Q: How does the starting minibinder sit on its target, a putative tail component protein from unclassified Caudoviricetes?

Target: MTLRWFGDPVLAGLEKAVMRGVVKGTERLRERMIERVMQPPKSGKLYRRGKGRMHQASAPGESPANDTGNLVRNITTKYDAGKLEGTVNVGTKYGRRLEYGFVGQDAAGRTYDVAPRPFARPSLQETTPEIRQGIVDEITKELNK

Starting design: DDDGFSISVRRPGTKTLLEVLARELRKQGPPMSPEEREELIAEFRRRLESRSDSPFFAWRLKGGERFEFDDDQ

The predicted pose of the binder on its target:
């Protein structure tokens, strides 16, 4: 009956180790997403600078630098230890449109067909093995204390 | 607010975590008996399974679109 109380501190430590790994992995994902948003694209030759497909926000007078800065400020994280989960939130319409593209019409009747320039999906794909290993590594460290 | 999207990062699947735990406990050697190791593994399994068991990554849009990656190796 009392054997289980020996395990409770170890089990709590293991869950905290998993959560530490999730936090680190979530921040790494956010970092990679921001790096992609800030870097000139390797495929920029497909979209030649100045064509406006990547820079067309519907808001009048906005510059591409302003849209990028707003996007980066709104790539945020939150954590739920109960679920052993981290979340990267992209809190702007521009970010969603950049990731998925946009087909629509503005108030002046102008039609937009903006091709996607994804930053989140490639970041997730690139970082997934590293994040998984990082969580495993936290468990290893916890058990070797 | 409603125009964004999110990506969730979750722990690896239960099977993967238990395999790591079992391997590391075996490497550590004798302070814990084989019976105690099995009990610890079983209890960790129960704790992991009592939570929502979700894919390693989840991708959520406002309006319900999800992309999930489950690597339970």
């Amino acid at each position: 009956m009392t054997l289980r109380w020996f395990g409770d501190p170890v089990l709590a430590g293991l869950e905290k180790a998993v959560m530490r790994g999730v936090v680190k992995g979530t921040e790494r994902l956010r970092e990679r997403m921001i790096e992609r948003v800030m870097q000139p694209p390797k495929s920029g030759k497909l979209y030649r600078r100045g064509k406006g497909r990547m820079h067309q926000a519907s808001a009048p007078g906005e510059s591409p630098a302003n849209d990028t800065g707003n996007l980066v400020r709104n790539i945020t994280t939150k954590y739920d230890a109960g679920k052993l989960e981290g979340t990267v939130n992209v809190g702007t319409k521009y970010g969603r449109r950049l990731e998925y593209g946009f087909v629509g019409q503005d108030a002046a009747g102008r039609t937009y067909d903006v091709a996607p320039r994804p930053f989140a999906r490639p970041s997730l794909q690139e970082t997934t093995p590293e994040i998984r290993q990082g969580i495993v590594d936290e468990i290893t460290k916890e058990l070797n204390k | 607010d409603d125009d964004g999207f999110s990506i969730s990062v979750r722990r690896p699947g239960t099977k993967t975590l238990l395999e790591v735990l079992a391997r590391e406990l075996r490497k550590q050697g004798p302070p814990m008996s084989p019976e105690e190791r099995e009990e610890l593994i079983a209890e960790f399994r129960r704790r992991l399974e009592s939570r929502s068991d979700s894919p390693f990554f989840a991708w959520r849009l406002k309006g319900g679109e999800r992309f999930e990656f489950d690597d339970d190796q």

A: The binder's first strand pairs with a target strand, laying Phe5 and Ile7 against largely nonpolar side chains. Its two helices, along with Phe56, Phe57 and Trp59, cover the target's helices. All structures and binding outcomes here are computed, not measured.

Q: If I introduce E39D+F57I, what happens to binding?

A: Predicted binding stays about the same, so the starting design remains the current lead. In the second helix, Asp39 still touches target Leu3. In the second strand, Ile57 gives up the ring's contacts with target Leu124, Thr128 and Ile131. The contacts don't explain why that costs so little.

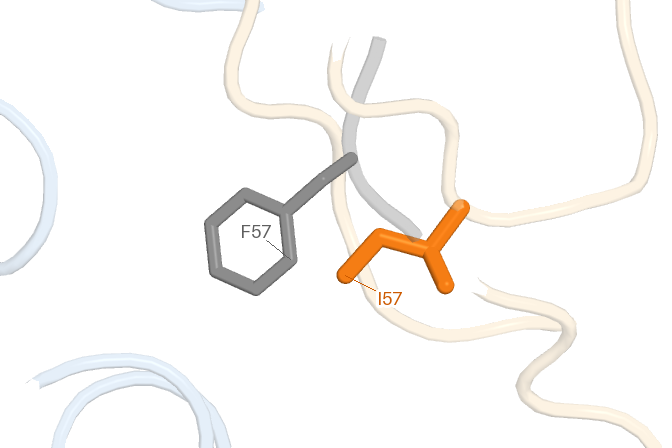
F57I with the old binder overlaid on the new pose, old side chain gray and new orange; target residues, blue elsewhere, are too distant to appear. The close-ups each come from a single predicted structure, whose polar contacts are dashed; a bond that most other predictions lack is treated as absent in the text.

Q: Is P12F+D71Q harmful or helpful?

A: Harmful, the prediction suggests. Both are loop positions. Phe12 extends proline's contact with target Ile135 to Arg132 and Val136, but neutral Gln71 loses the salt bridge to target Arg132. Either mutation could be responsible.

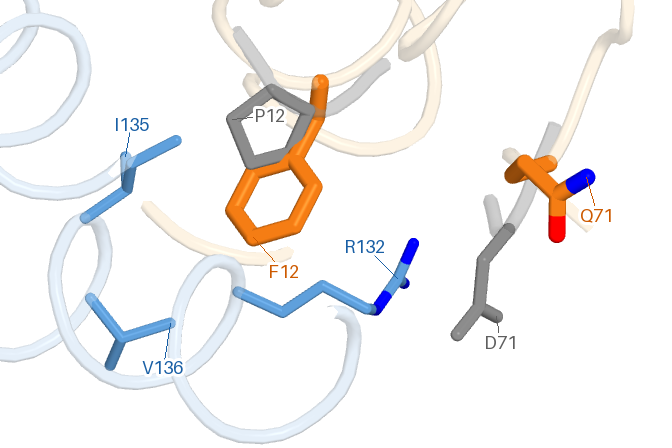
P12F+D71Q beside target Arg132, Ile135 and Val136.

Q: Say what F5T+R47P does to the interaction.

A: It greatly loosens the modelled interaction, leaving no reliable placement. Threonine is probably too small to replace Phe5 against target Val90, Phe119 and Ala120. Proline cannot reproduce Arg47's salt bridge to target Asp8 and may disrupt the second helix.

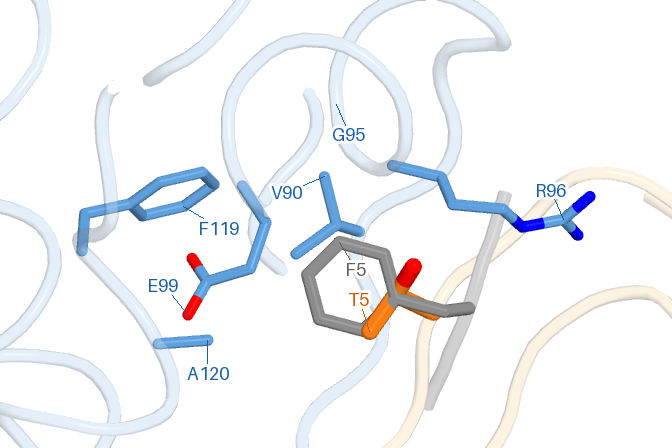
F5T among target Val90, Arg96, Phe119 and Ala120.

Q: How does L17E+F56L compare with the current lead in affinity?

A: It is predicted to fall far short, and the binder shifts. Loop residue Phe56 rests against target Thr128, Ile131, Arg132 and Ile135, whereas leucine reaches only Arg132. In the first helix, Glu17 puts a charge where leucine grazes target Ile139, which may also hurt.

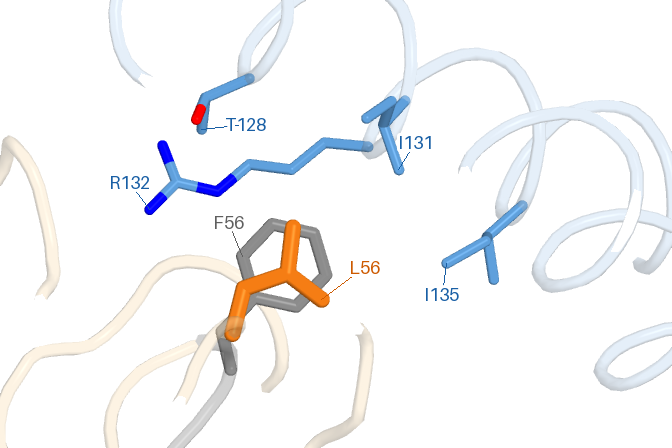
F56L with target Thr128, Ile131, Arg132 and Ile135.

Q: What happens to binding with R10Q+R47P+F57P?

A: Computed binding decreases sharply. Gln10 still touches target Glu85 but loses the salt bridge, while Pro47 and Pro57 lose their predecessors' contacts as the binder moves. Prolines lack a backbone hydrogen-bond donor, so they plausibly disturb both helix and strand.

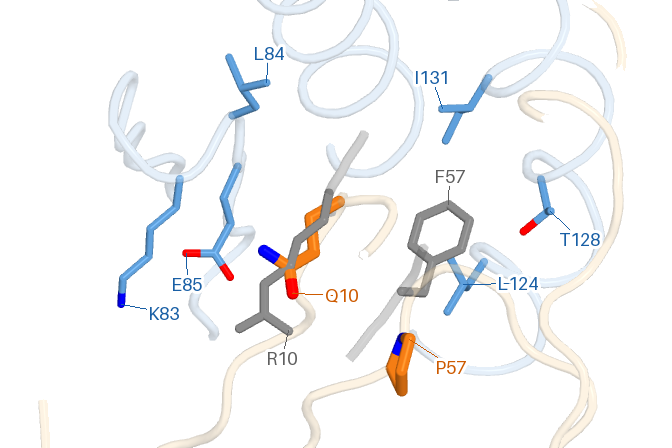
R10Q+F57P with target Glu85, Leu124, Thr128 and Ile131.

Q: Does F5W+R11E+L17G help or harm?

A: It does severe harm in the prediction, and the binder's position becomes uncertain. Tryptophan may crowd Phe5's site, Glu11 reverses the charge of a loop residue lying against target Val18 and Leu84, and glycine may weaken the first helix.

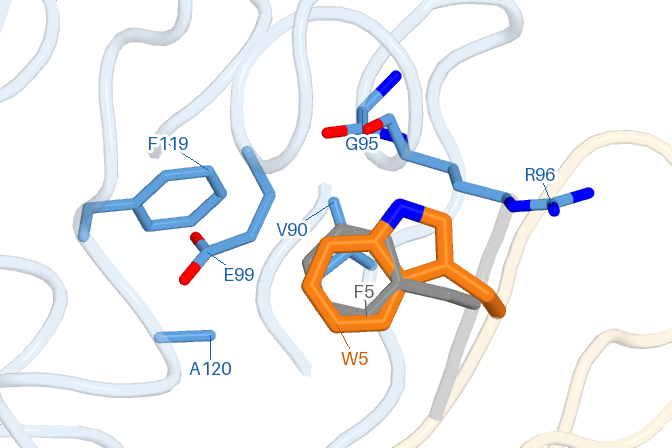
F5W among target Val90, Arg96, Phe119 and Ala120.

Q: What does I7A+R47E+L61F do to the interaction?

A: It is expected to loosen it drastically, with no dependable structure to inspect. Alanine probably leaves a gap where Ile7 meets target Leu29, Met33, Ala120 and Leu124, and Glu47 could repel target Asp8. The effect of enlarging loop residue Leu61, beside target Tyr100, is unclear.

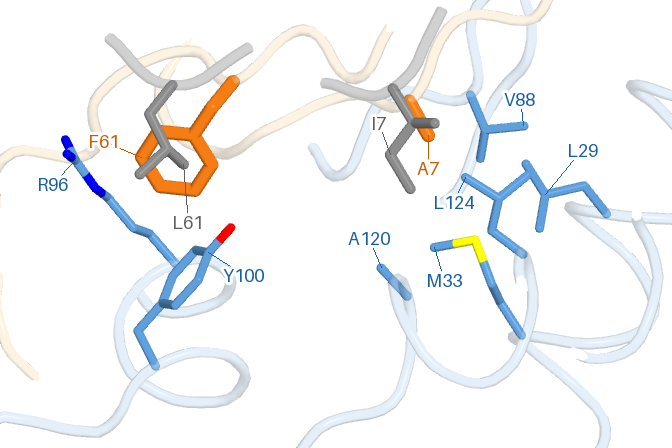
I7A+L61F with target Leu29, Met33, Tyr100, Ala120 and Leu124.

Q: How does F5M+K62Y+F67W measure up to the current lead?

A: Its predicted affinity is far lower. Met5 keeps the backbone hydrogen bond to target Val90 but loses Glu99 and Ala120. Tyr62, in a loop, and Trp67, in the third strand, add hydrogen bonds to target Asn89 and Tyr100 respectively. These perhaps cannot offset the packing lost here and along the first helix.

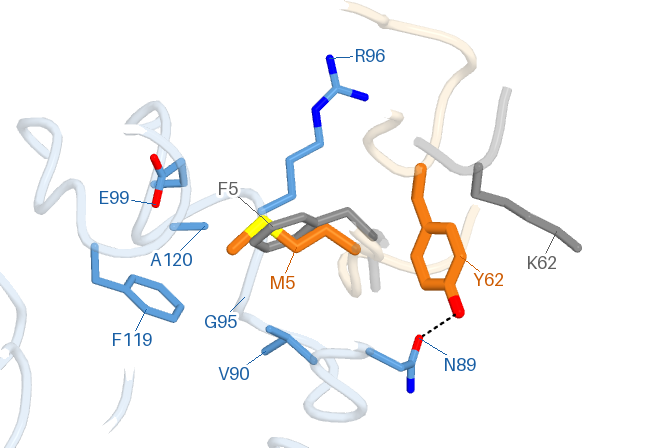
F5M+K62Y with target Asn89, Val90, Glu99 and Ala120.

Q: Suppose I introduce R10H+D53N. What happens to binding?

A: Predicted binding increases, and this design becomes the current lead. His10 trades a salt bridge with target Glu85 for a hydrogen bond to the backbone of target Lys83. Loop position 53 has no lasting contact before or after. Elsewhere, binder Glu65 and Asp72 gain salt bridges to target Arg96 and Arg132, so the benefit may be indirect.

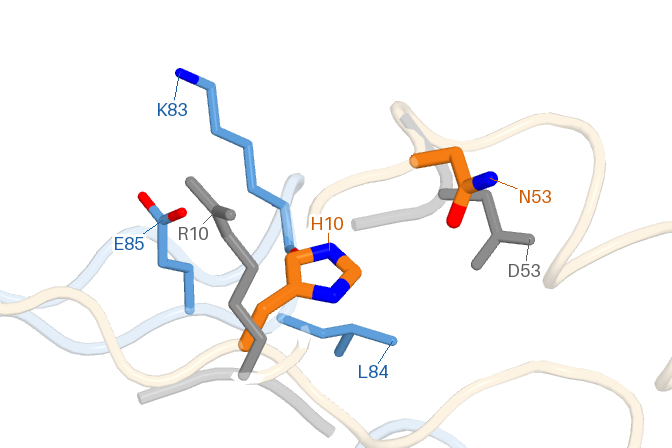
R10H+D53N with target Lys83, Leu84 and Glu85.

Q: Is adding R11M+R26K+R37K harmful or helpful?

A: Very harmful, as modelled. The binder shifts, and Met11 meets target Ile135 instead of Val18 and Leu84. The two helical arginines have no steady contacts, yet Lys26 now touches target Val10, and Lys37 hydrogen-bonds to target Leu143 and Asn144. Those gains probably just reflect the displacement.

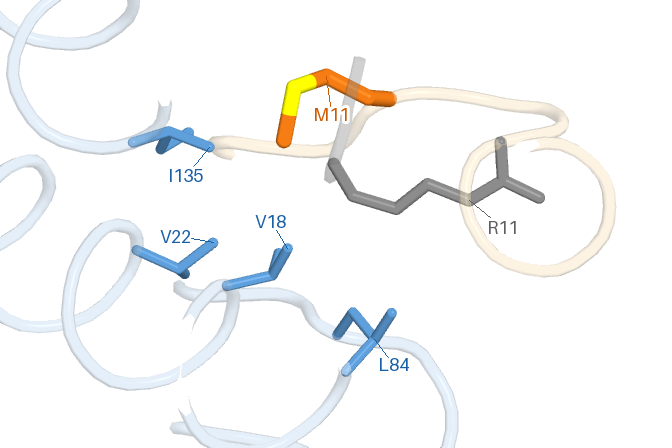
R11M with target Val18, Val22, Leu84 and Ile135.

Q: Tell me what V9A+M32Q+E43S does to the interaction.

A: It loosens the predicted interaction greatly, and no trustworthy arrangement emerges. Val9 pairs with the backbone of target Gly86, and alanine is less suited to strands. Loop residue Met32 and helical Glu43 lean on target Leu3 and Leu11, which a more polar or shorter replacement may cover poorly.

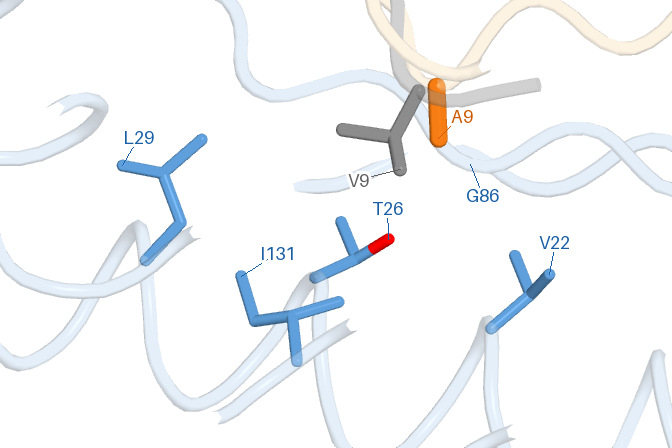
V9A with target Val22, Thr26, Leu29 and Gly86.

Q: How does L48F+D71P compare with the current lead?

A: It falls short in computed affinity. Helical Leu48 only brushes target Leu84, and phenylalanine finds no steady partner. Pro71 gains contact with target Thr128, but binder Gln28 and Arg47 lose contacts with target Asn144 and Glu15. The bulkier ring might disturb the binder's helices.

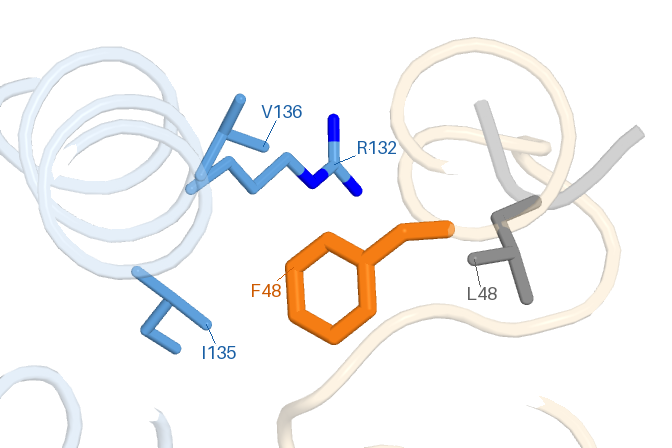
L48F, with the old binder overlaid on the new pose, and target Arg132, Ile135 and Val136.

Q: What happens to binding with L17Q+F56Y+E68Q?

A: Expected binding drops steeply, and the binder cannot be placed reliably. Leu17 touches target Val18, and Phe56 lies against target Ile131, Arg132 and Ile135, so both replacements bring polar groups to largely greasy surfaces, a possible cause. Glu68, in the third strand, has no regular contact to lose.

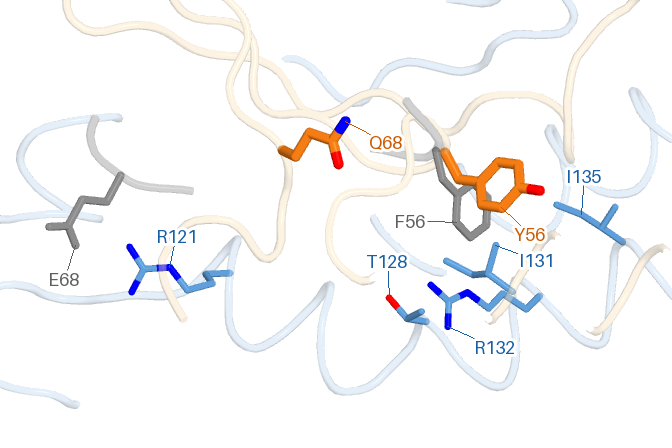
F56Y+E68Q with target Arg121, Ile131, Arg132 and Ile135.

Q: Is Q28N+E36D+E39L helpful or harmful?

A: Strongly harmful, by prediction. The binder moves, and none of these helical positions holds a contact. Asparagine may be too short for Gln28's hydrogen bonds to target Leu143 and Asn144. Glu39's packing against target Trp5 also goes, as does Glu36's faint touch on target Thr2.

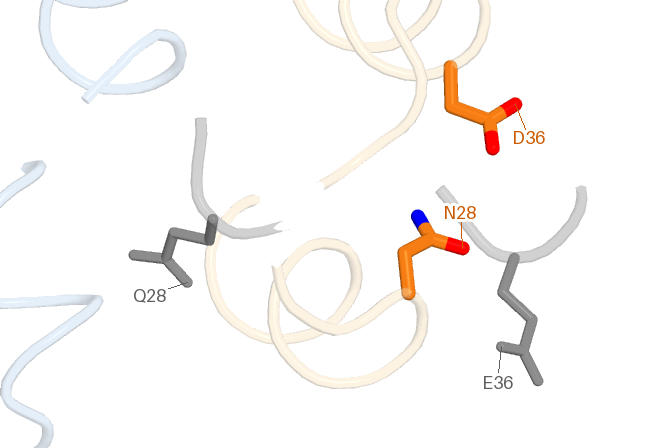
Q28N+E36D, with the old binder overlaid on the new pose and no target residue near enough to show.

Q: Say what G4P+L61E+D71P does to the interaction.

A: It tightens the modelled interaction, making this the current lead. Glu61 exchanges leucine's packing against target Tyr100 for a salt bridge with target Arg96, which binder Asp3 now engages too. Pro4 meets target Gly91 and may stiffen the loop before the first strand. Pro71 touches target Thr128, as it does in the poorer L48F+D71P design, so that contact alone guarantees nothing.

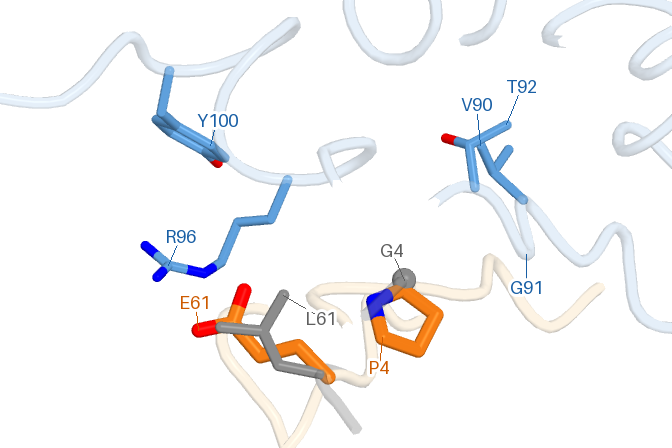
G4P+L61E with target Gly91, Arg96 and Tyr100.

Q: How does D2L+E36I compare with the current lead in affinity?

A: It is predicted to fall far below it. Loop residue Leu2 settles against target Lys93, which aspartate only grazes, but Ile36 loses glutamate's contact with target Leu3 and the binder shifts. Nonpolar side chains may suit these peripheral positions poorly.

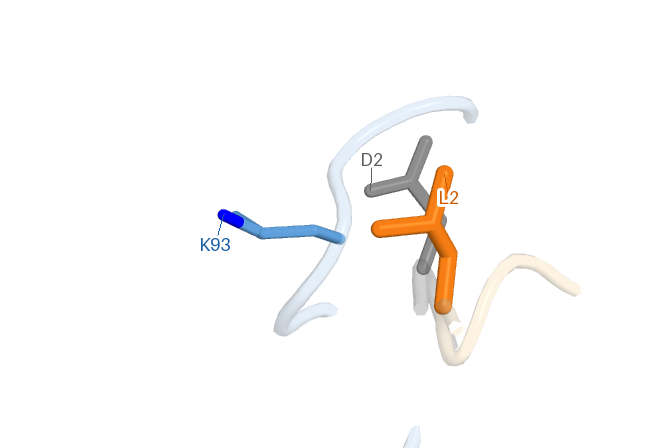
D2L beside target Lys93.

Q: Which design is best overall?

A: The one carrying G4P+R10H+D53N+L61E+D71P. It is predicted to bind far better than the start, with a confidently modelled interface.

Final design: DDDPFSISVHRPGTKTLLEVLARELRKQGPPMSPEEREELIAEFRRRLESRSNSPFFAWREKGGERFEFDPDQ

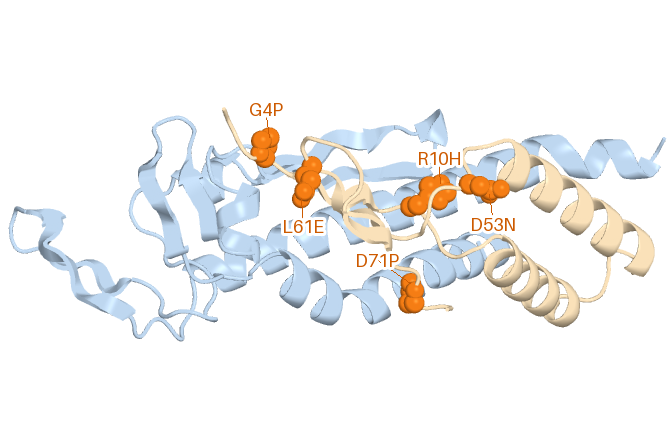
The final complex, target pale blue and binder pale orange, with side chains that differ from the start as orange spheres.

Q: What does this target want from a binder?

A: The mutations all come in groups, so individual preferences are inferences. The predictions favor a paired strand carrying nonpolar Phe5, Ile7 and Val9, with Phe56 against target Ile131 and Ile135. Binder Leu21, Leu40, Phe44 and Trp59 add nonpolar coverage, though none is varied.

Around that core, they favor long polar side chains at Arg11 and Gln28, positive Arg47 facing target Asp8 and Glu15, and acidic Asp3, Glu61 and Asp72 facing target Arg96, Arg97 and Arg132. Proline is accommodated at loop positions 4 and 71, and isoleucine at 57.

They disfavor designs that replace Phe5 or Phe56, shrink Ile7 or Val9, strip Leu17 of its nonpolar side chain, or put proline in a helix or strand. New contacts that come with a displaced binder bring no predicted gain here.